# Mutating a nanobody against a glyoxalase-like protein

The target was a glyoxalase-like domain-containing protein from Hyphomicrobiales, possibly a single domain of it. The site was a largely hydrophobic face of its strands, bordered by loops and a helical segment.

Target sequence: MEGWLIAFETAPTGNPLFWAVHVVDETAAVIAAAAAAGLDADTPVLSGPNRTSSIESFGPGPGEVAFVGDIGMPG

Starting nanobody: QWQLVESGGGLVQAGGSLRLSCTASGFTVSDYLIGWYRQTAGNEREWVAFIVTEESTFYADSVKGRFTISRDNAKNTVYLQMNSLKPEDTAVYYCAAQKIRRAGEPPSGSYWGQGTPVTVSS

Here is the predicted structure of the unmutated complex.
């Protein structure tokens, strides 16, 4: 199943937030991930969106978005 | 119980190469978002590279084209191949892992290794 893994950098730390999006269109994937993250649609993506053939393993059904992780900050 | 152990750091001349290893025990690396961070004294840790799947890797602009992250599931190990090293790559490098979250799951914590120092001399 084709989809996208998209990362956004948080300011000011730069810690990435990762999202999985089950759509074919790259621009649609970025918009959907930004909306799910509560970010402006024109927020820059880190390293560019990465296409993946195994999007279903992250859980989003067609047209859906799922948060993958953010590593977080150490305690 | 759960542990990440970094290795492969050391002293290298500018232009040289090193391969860092991050070996996990207590969990399977392919179920986790794995990344490398680095830190110089007095500064915040900065992300360097992440791997989500063998197809999906992410790099900080400062290392793109020079560093490659990869995964060997049979050895439960993630690697950072660092080529064309520069003095500004000098740092302690940390491996970190977080379970890949599925929709509806609660957030999980992250695991961090002890760090492996890398010094790049000019």
């Amino acid at each position: 199943m084709e989809g996208w893994l998209i990362a956004f950098e948080t300011a000011p730390t730069g810690n990435p937030l990762f999202w999985a999006v089950h759509v074919v269109d790259e621009t649609a994937a970025v918009i959907a991930a930004a909306a799910a993250a509560g970010l402006d649609a024109d927020t820059p993506v880190l390293s560019g969106p990465n296409r993946t053939s195994s999007i279903e393993s992250f859980g989003p059904g067609p047209g859906e978005v799922a948060f993958v992780g953010d590593i977080g900050m150490p305690g | 119980q759960w542990q990440l152990v970094e290795s492969g750091g050391g002293l290298v001349q500018a232009g040289g190469s090193l391969r860092l290893s991050c070996t996990a025990s207590g969990f399977t690396v392919s179920d986790y978002l794995i990344g490398w961070y680095r830190q110089t004294a007095g500064n915040e840790r900065e992300w360097v590279a992440f791997i989500v799947t063998e197809e999906s890797t992410f790099y900080a602009d400062s290392v793109k084209g020079r560093f490659t992250i990869s995964r060997d599931n049979a050895k439960n190990t993630v690697y950072l191949q660092m080529n064309s090293l520069k003095p500004e790559d000098t740092a302690v490098y940390y491996c970190a892992a977080q379970k890949i979250r599925r929709a509806g799951e609660p957030p999980s914590g992250s695991y961090w290794g002890q760090g492996t120092p890398v010094t790049v001399s000019s």

All structures and effects on binding described here were computed, and none was tested by experiment. Residues are numbered sequentially along each chain, not by an antibody scheme.

In the starting model, nanobody CDR2 covered target L5, P16 and F18, while CDR3 reached target V68, D70 and I71. Both chains had a phenylalanine at position 58. Every mutation was made in the nanobody, on the best design so far, called the parent sequence.

1. F50W with F58P ranked worse than the starting sequence. Tryptophan kept the old contacts with target P16, F18 and I71 and added G69 and D70. Proline retained only target F18, giving up L5, A7 and N50, and nanobody W47 lost a hydrogen bond. Removing the broad ring at 58 was a plausible cost, although the bulk at 50 may also have mattered.

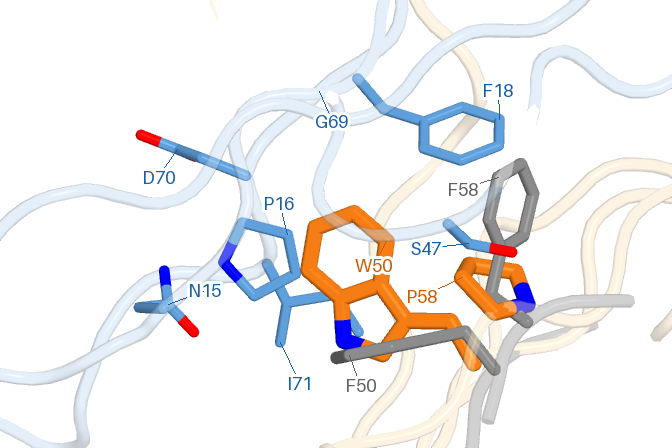
F50W and F58P near target P16, F18 and I71, with old side chains gray, new ones orange and target residues blue. In every panel, a dashed line is a polar contact in that particular model; some don't hold up in repeat predictions, and the text doesn't count them.

2. F58H alone was predicted to be deleterious. Histidine lay against target F18 and S47 but no longer against L5, A7 or N50, and nanobody E55 lost its hydrogen bond to target T52. A smaller, more polar ring apparently covered this mostly nonpolar patch less well than phenylalanine.

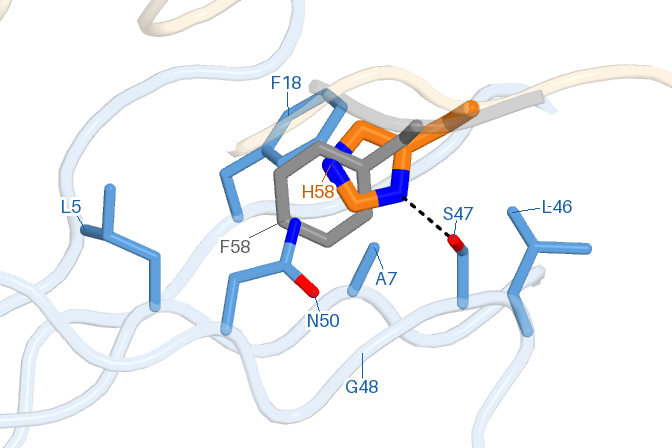
F58H beside target L5, A7, F18, S47 and N50.

3. I100R and A103K together were predicted to be neutral and were not kept. Arginine rested on target F58 and V68 as isoleucine had, perhaps using the hydrocarbon part of its side chain. Alanine 103 had only grazed target F58 and A66, and lysine did little more at target F58 and E64.

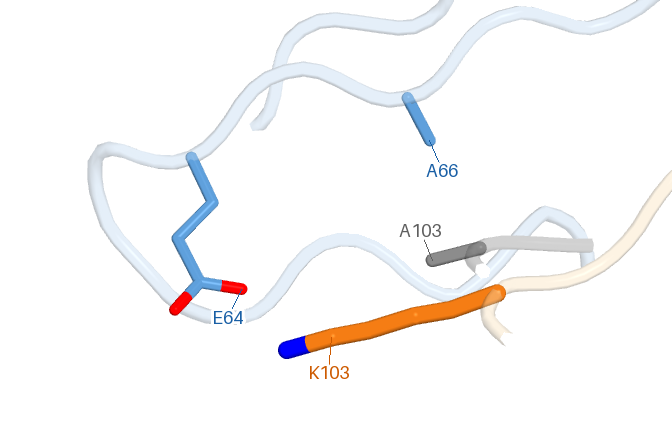
A103K near target E64 and A66.

4. With V52Y and R101F, the design ranked far worse. Valine had sat among target L5, F18 and F58, while arginine had lain against target V68 and shared a backbone hydrogen bond with it. The mutant could not be placed reliably, so its contacts offered no explanation. Crowding by tyrosine was one possibility.

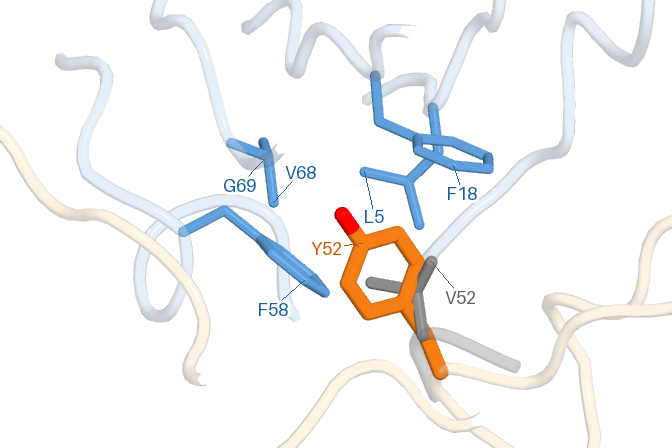
V52Y with target L5, F18 and F58.

5. Q98S plus P107S left the ranking about level, and the parent sequence stayed. Glutamine had hydrogen-bonded to the target D70 side chain and the backbones of D70 and I71. Serine kept only the D70 backbone bond, along with packing on I71. Position 107 made no lasting contact in either form. Fewer hydrogen bonds did not automatically mean a poorer design.

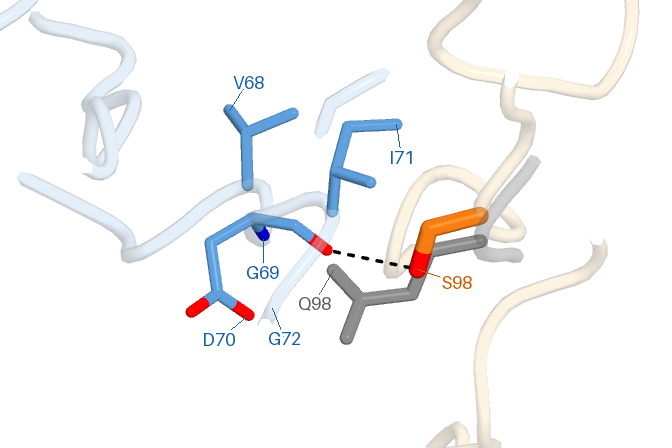
Q98S beside target G69, D70 and I71.

6. S56R combined with Y59F was expected to reduce affinity. Serine had touched target N50, and the tyrosine backbone had bonded to target S47. No dependable arrangement emerged for the new complex, which left both the cause and the responsible mutation unknown.

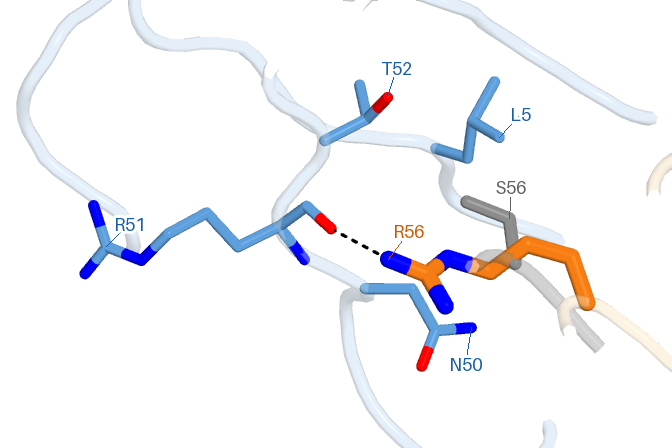
S56R with target L5, N50, R51 and T52.

7. With F50V and Y59I, the modelled interface improved, and this design became the parent sequence. Valine released target P16 but stayed on F18 and I71. Isoleucine preserved the backbone bond to target S47. Nanobody L33 traded target F18 for V68, and nanobody F58 reached target I6, although nanobody E55 lost hydrogen bonds. A smaller residue at 50 may have let its neighbours settle, but the two mutations were not separated.

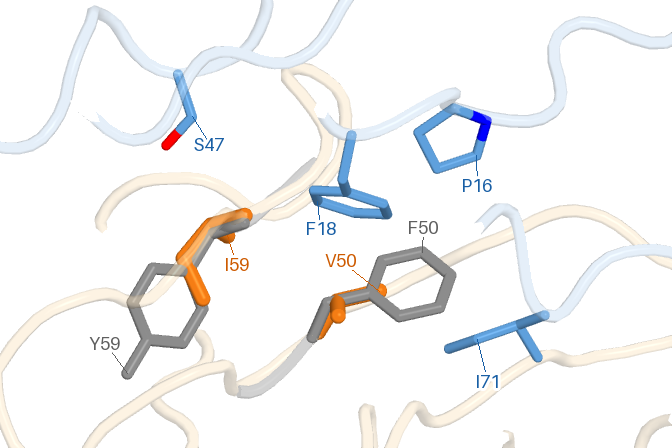
F50V and Y59I near target P16, F18, S47 and I71.

8. Q98F and A103R made the modelled interface deteriorate. Phenylalanine lay against target I71 and G72 but could not replace glutamine's hydrogen bonds to D70 and I71. Arginine found no stable partner, whereas alanine had touched target G59. Nanobody Y37 and S110 also lost hydrogen bonds, suggesting that the added bulk did not repay a wider loss of polar contacts.

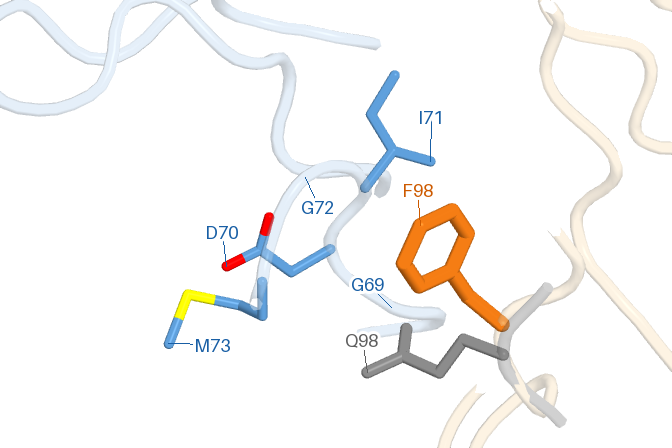
Q98F beside target D70, I71 and G72.

9. R101K with R102T ranked alongside the parent sequence and was not adopted. Lysine reproduced arginine's packing on target F67 and V68, as well as the bond to V68, which involved only backbone atoms. Threonine lost the hydrogen bond to the target S57 backbone and merely brushed the helix, so that bond seemed dispensable.

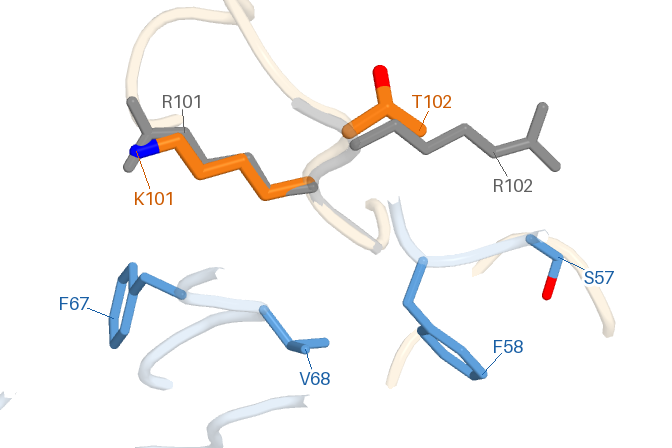
R101K and R102T near target S57, F58, F67 and V68.

10. R102Y was predicted to be neutral, leaving the parent sequence in place. Tyrosine exchanged arginine's hydrogen bond to target S57 for packing against target S57 and F58. Taken with the threonine variant, this suggested that position 102 accepted quite different side chains.

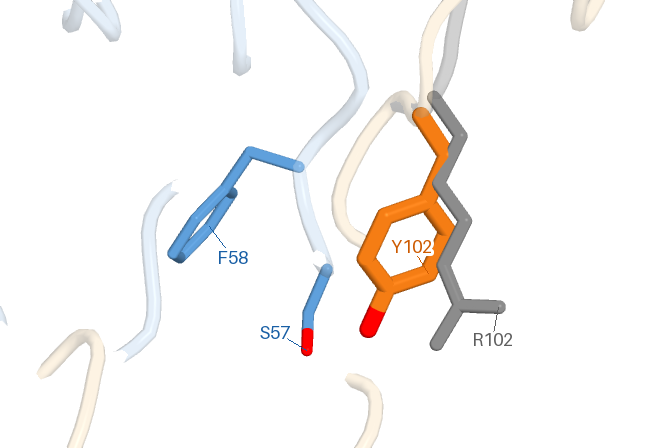
R102Y beside target S57 and F58.

11. V52I was expected to enhance affinity and was carried forward. Isoleucine met the same target residues as valine, L5, F18 and F58, while nanobody S110 regained packing on target I71. The extra methylene group probably filled this hydrophobic hollow more completely while preserving valine's branched shape. A side chain can fit better without acquiring any new partner.

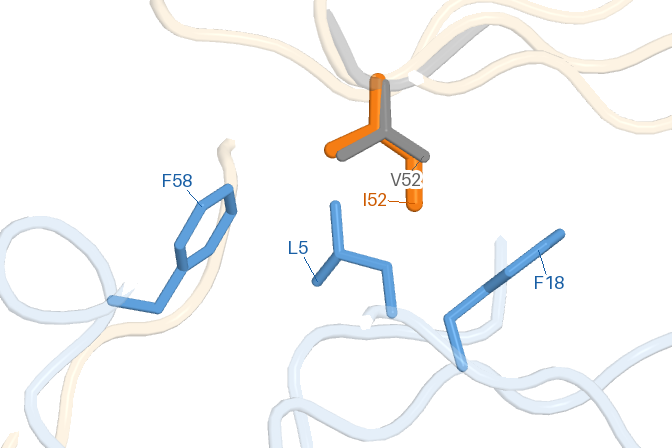
V52I among target L5, F18 and F58.

12. S56G made no appreciable difference to the ranking and was set aside. Serine had rested on target N50, whereas glycine only skimmed L5 and N50. Nanobody L33 meanwhile recovered target F18. The serine side chain appeared to contribute little that could not be made up elsewhere.

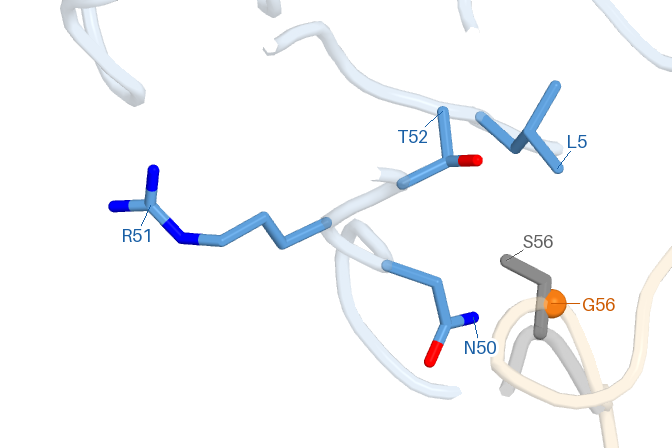
S56G near target L5, N50 and T52.

13. V50F and I59Y, which restored two starting residues, ranked worse. Phenylalanine added target P16 to F18 and I71 again, and the backbone bond from position 59 to target S47 persisted. Nanobody L33 switched from target V68 back to F18. This mirrored design 7, showing that the predictions still preferred the valine and isoleucine pair with nanobody I52 present.

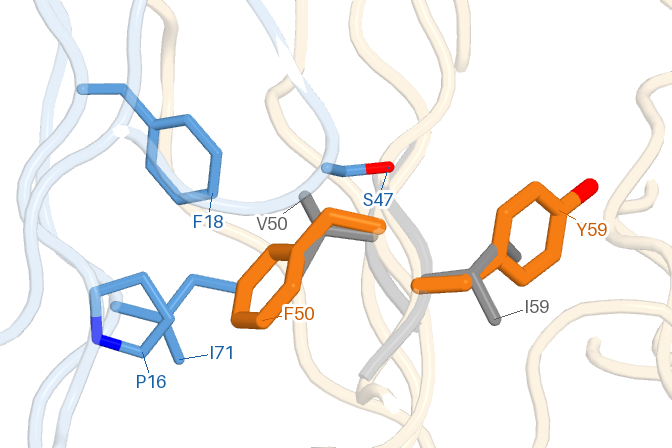
V50F and I59Y near target P16, F18, S47 and I71.

14. A103K with P107I was predicted to be beneficial, and both entered the parent sequence. Lysine kept alanine's backbone bond to target F58 and contact with G59, adding packing on A66 and a salt bridge to E64. Isoleucine reached target F67, where proline had made no steady contact. Charge pairing and hydrophobic burial could both have helped. A103K had formed no such bridge in design 3, so its role probably depended on the surrounding sequence.

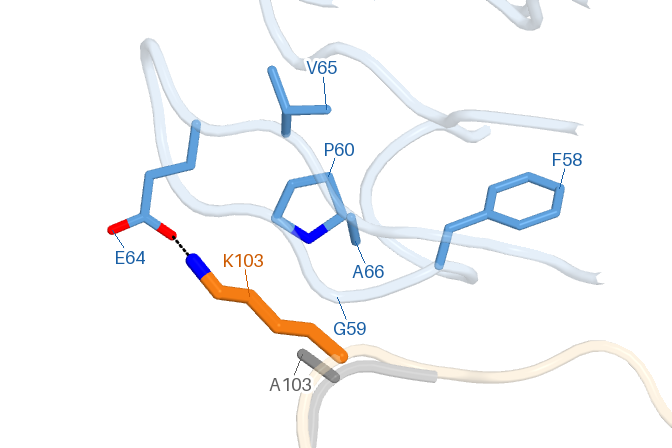
A103K beside target F58, G59, E64 and A66.

15. S110W was expected to reduce affinity. Serine had hydrogen-bonded to the backbone of target I71, while tryptophan lost that bond and made only glancing contact with D70 and I71. This loop edge seemed better served by a small hydroxyl group than by a large ring with little to lie against.

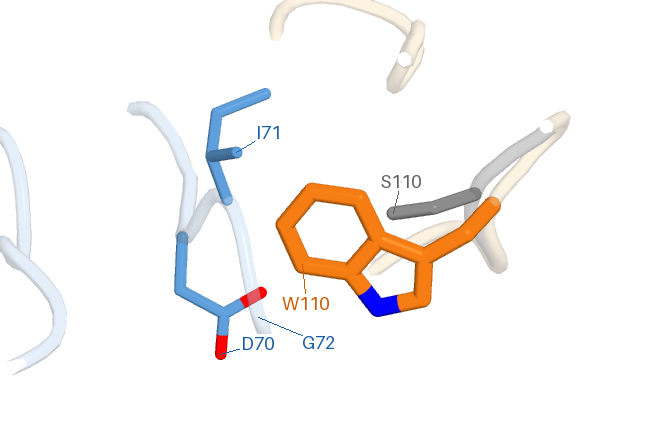
S110W near target D70, I71 and G72.

16. With S56D, the modelled interface deteriorated. Aspartate left target N50 for L5 and T52, hydrogen-bonding to the latter. Farther away, nanobody F58 lost target I6, and nanobody K103 lost its salt bridge to target E64 despite picking up other contacts. Those losses, or the cost of placing a charge beside a leucine, may have outweighed the new bond.

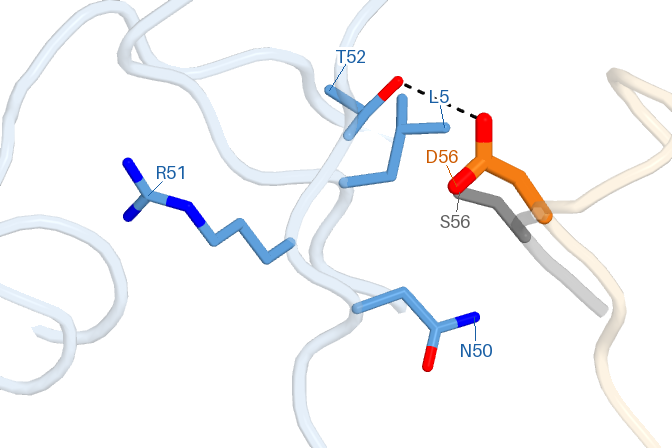
S56D beside target L5, N50 and T52.

17. F58Q with I100W was predicted to be strongly deleterious. Tryptophan extended isoleucine's contact with target F58 to L5, F18 and V68. Glutamine, however, touched only target L46 and S47, abandoning L5, I6, A7, F18 and N50. The backbone bonds from nanobody T57 and I59 to target N50 and S47 also disappeared. A loosened CDR2 would fit the earlier results at 58, though tryptophan may have helped displace it.

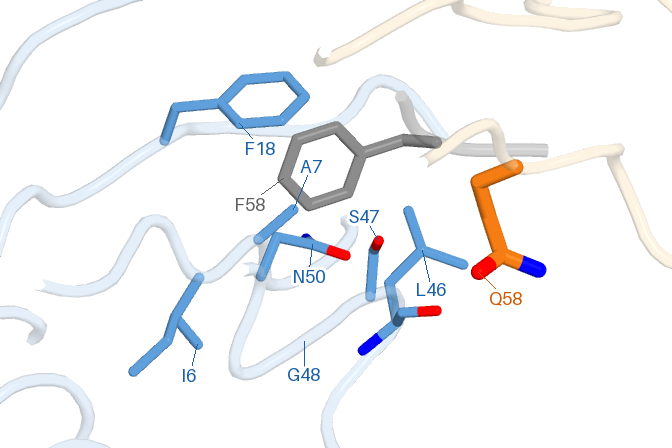
F58Q with target I6, A7, F18, L46 and S47.

18. V50F paired with I107Y ranked far worse. Phenylalanine regained target P16, and tyrosine kept isoleucine's contact with target F67 while adding a hydrogen bond to D70. Yet nanobody L33, F58 and Q98 lost their packing on target V68, I6 and G69, respectively. As in design 13, a ring at 50 may have disturbed its neighbours, but tyrosine's share in the larger decline remained unknown.

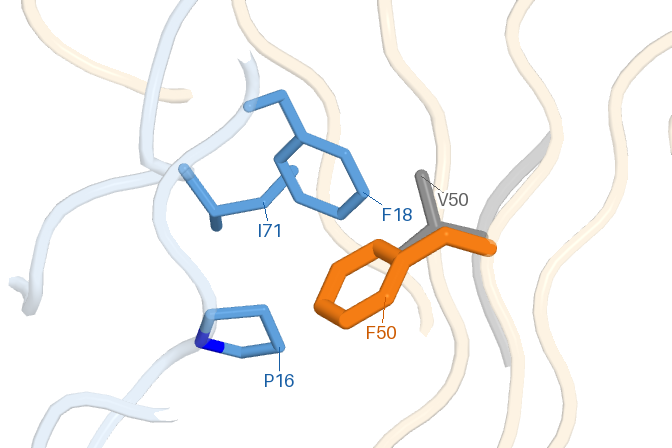
V50F among target P16, F18 and I71.

The best sequence overall was design 14, carrying F50V, V52I, Y59I, A103K and P107I. It ranked far better than the start, and its interface was predicted with confidence.

Final nanobody: QWQLVESGGGLVQAGGSLRLSCTASGFTVSDYLIGWYRQTAGNEREWVAVIITEESTFIADSVKGRFTISRDNAKNTVYLQMNSLKPEDTAVYYCAAQKIRRKGEPISGSYWGQGTPVTVSS

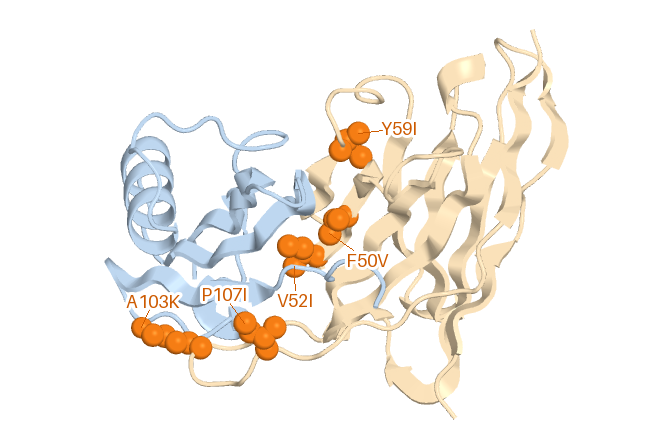
The final complex, with the target pale blue, the nanobody pale orange and side chains that differ from the start as orange spheres.

The predictions favored closely fitted hydrophobic side chains over target L5, F18, F58 and I71. In the nanobody, that meant isoleucine at 52 and phenylalanine at 58, each supported by a single mutation, and compact valine at 50, supported together with isoleucine at 59. Backbone bonds from nanobody 57, 59 and 101 to target N50, S47 and V68 framed this core.

In CDR3, the models favored hydrogen-bonding residues at 98 and 110, here glutamine and serine, facing target D70 and I71. They also favored the pairing of lysine at 103, near target E64, with isoleucine at 107, on target F67. Nanobody position 102 was tolerant, and 56 accepted serine or glycine.

The predictions argued against replacing nanobody F58 with proline or a polar residue, putting a charge at 56, or placing aromatic bulk at 50, 52, 98 or 110, although several of these were seen only in double mutants. New contacts at a mutated position were a poor guide when established ones were lost around it.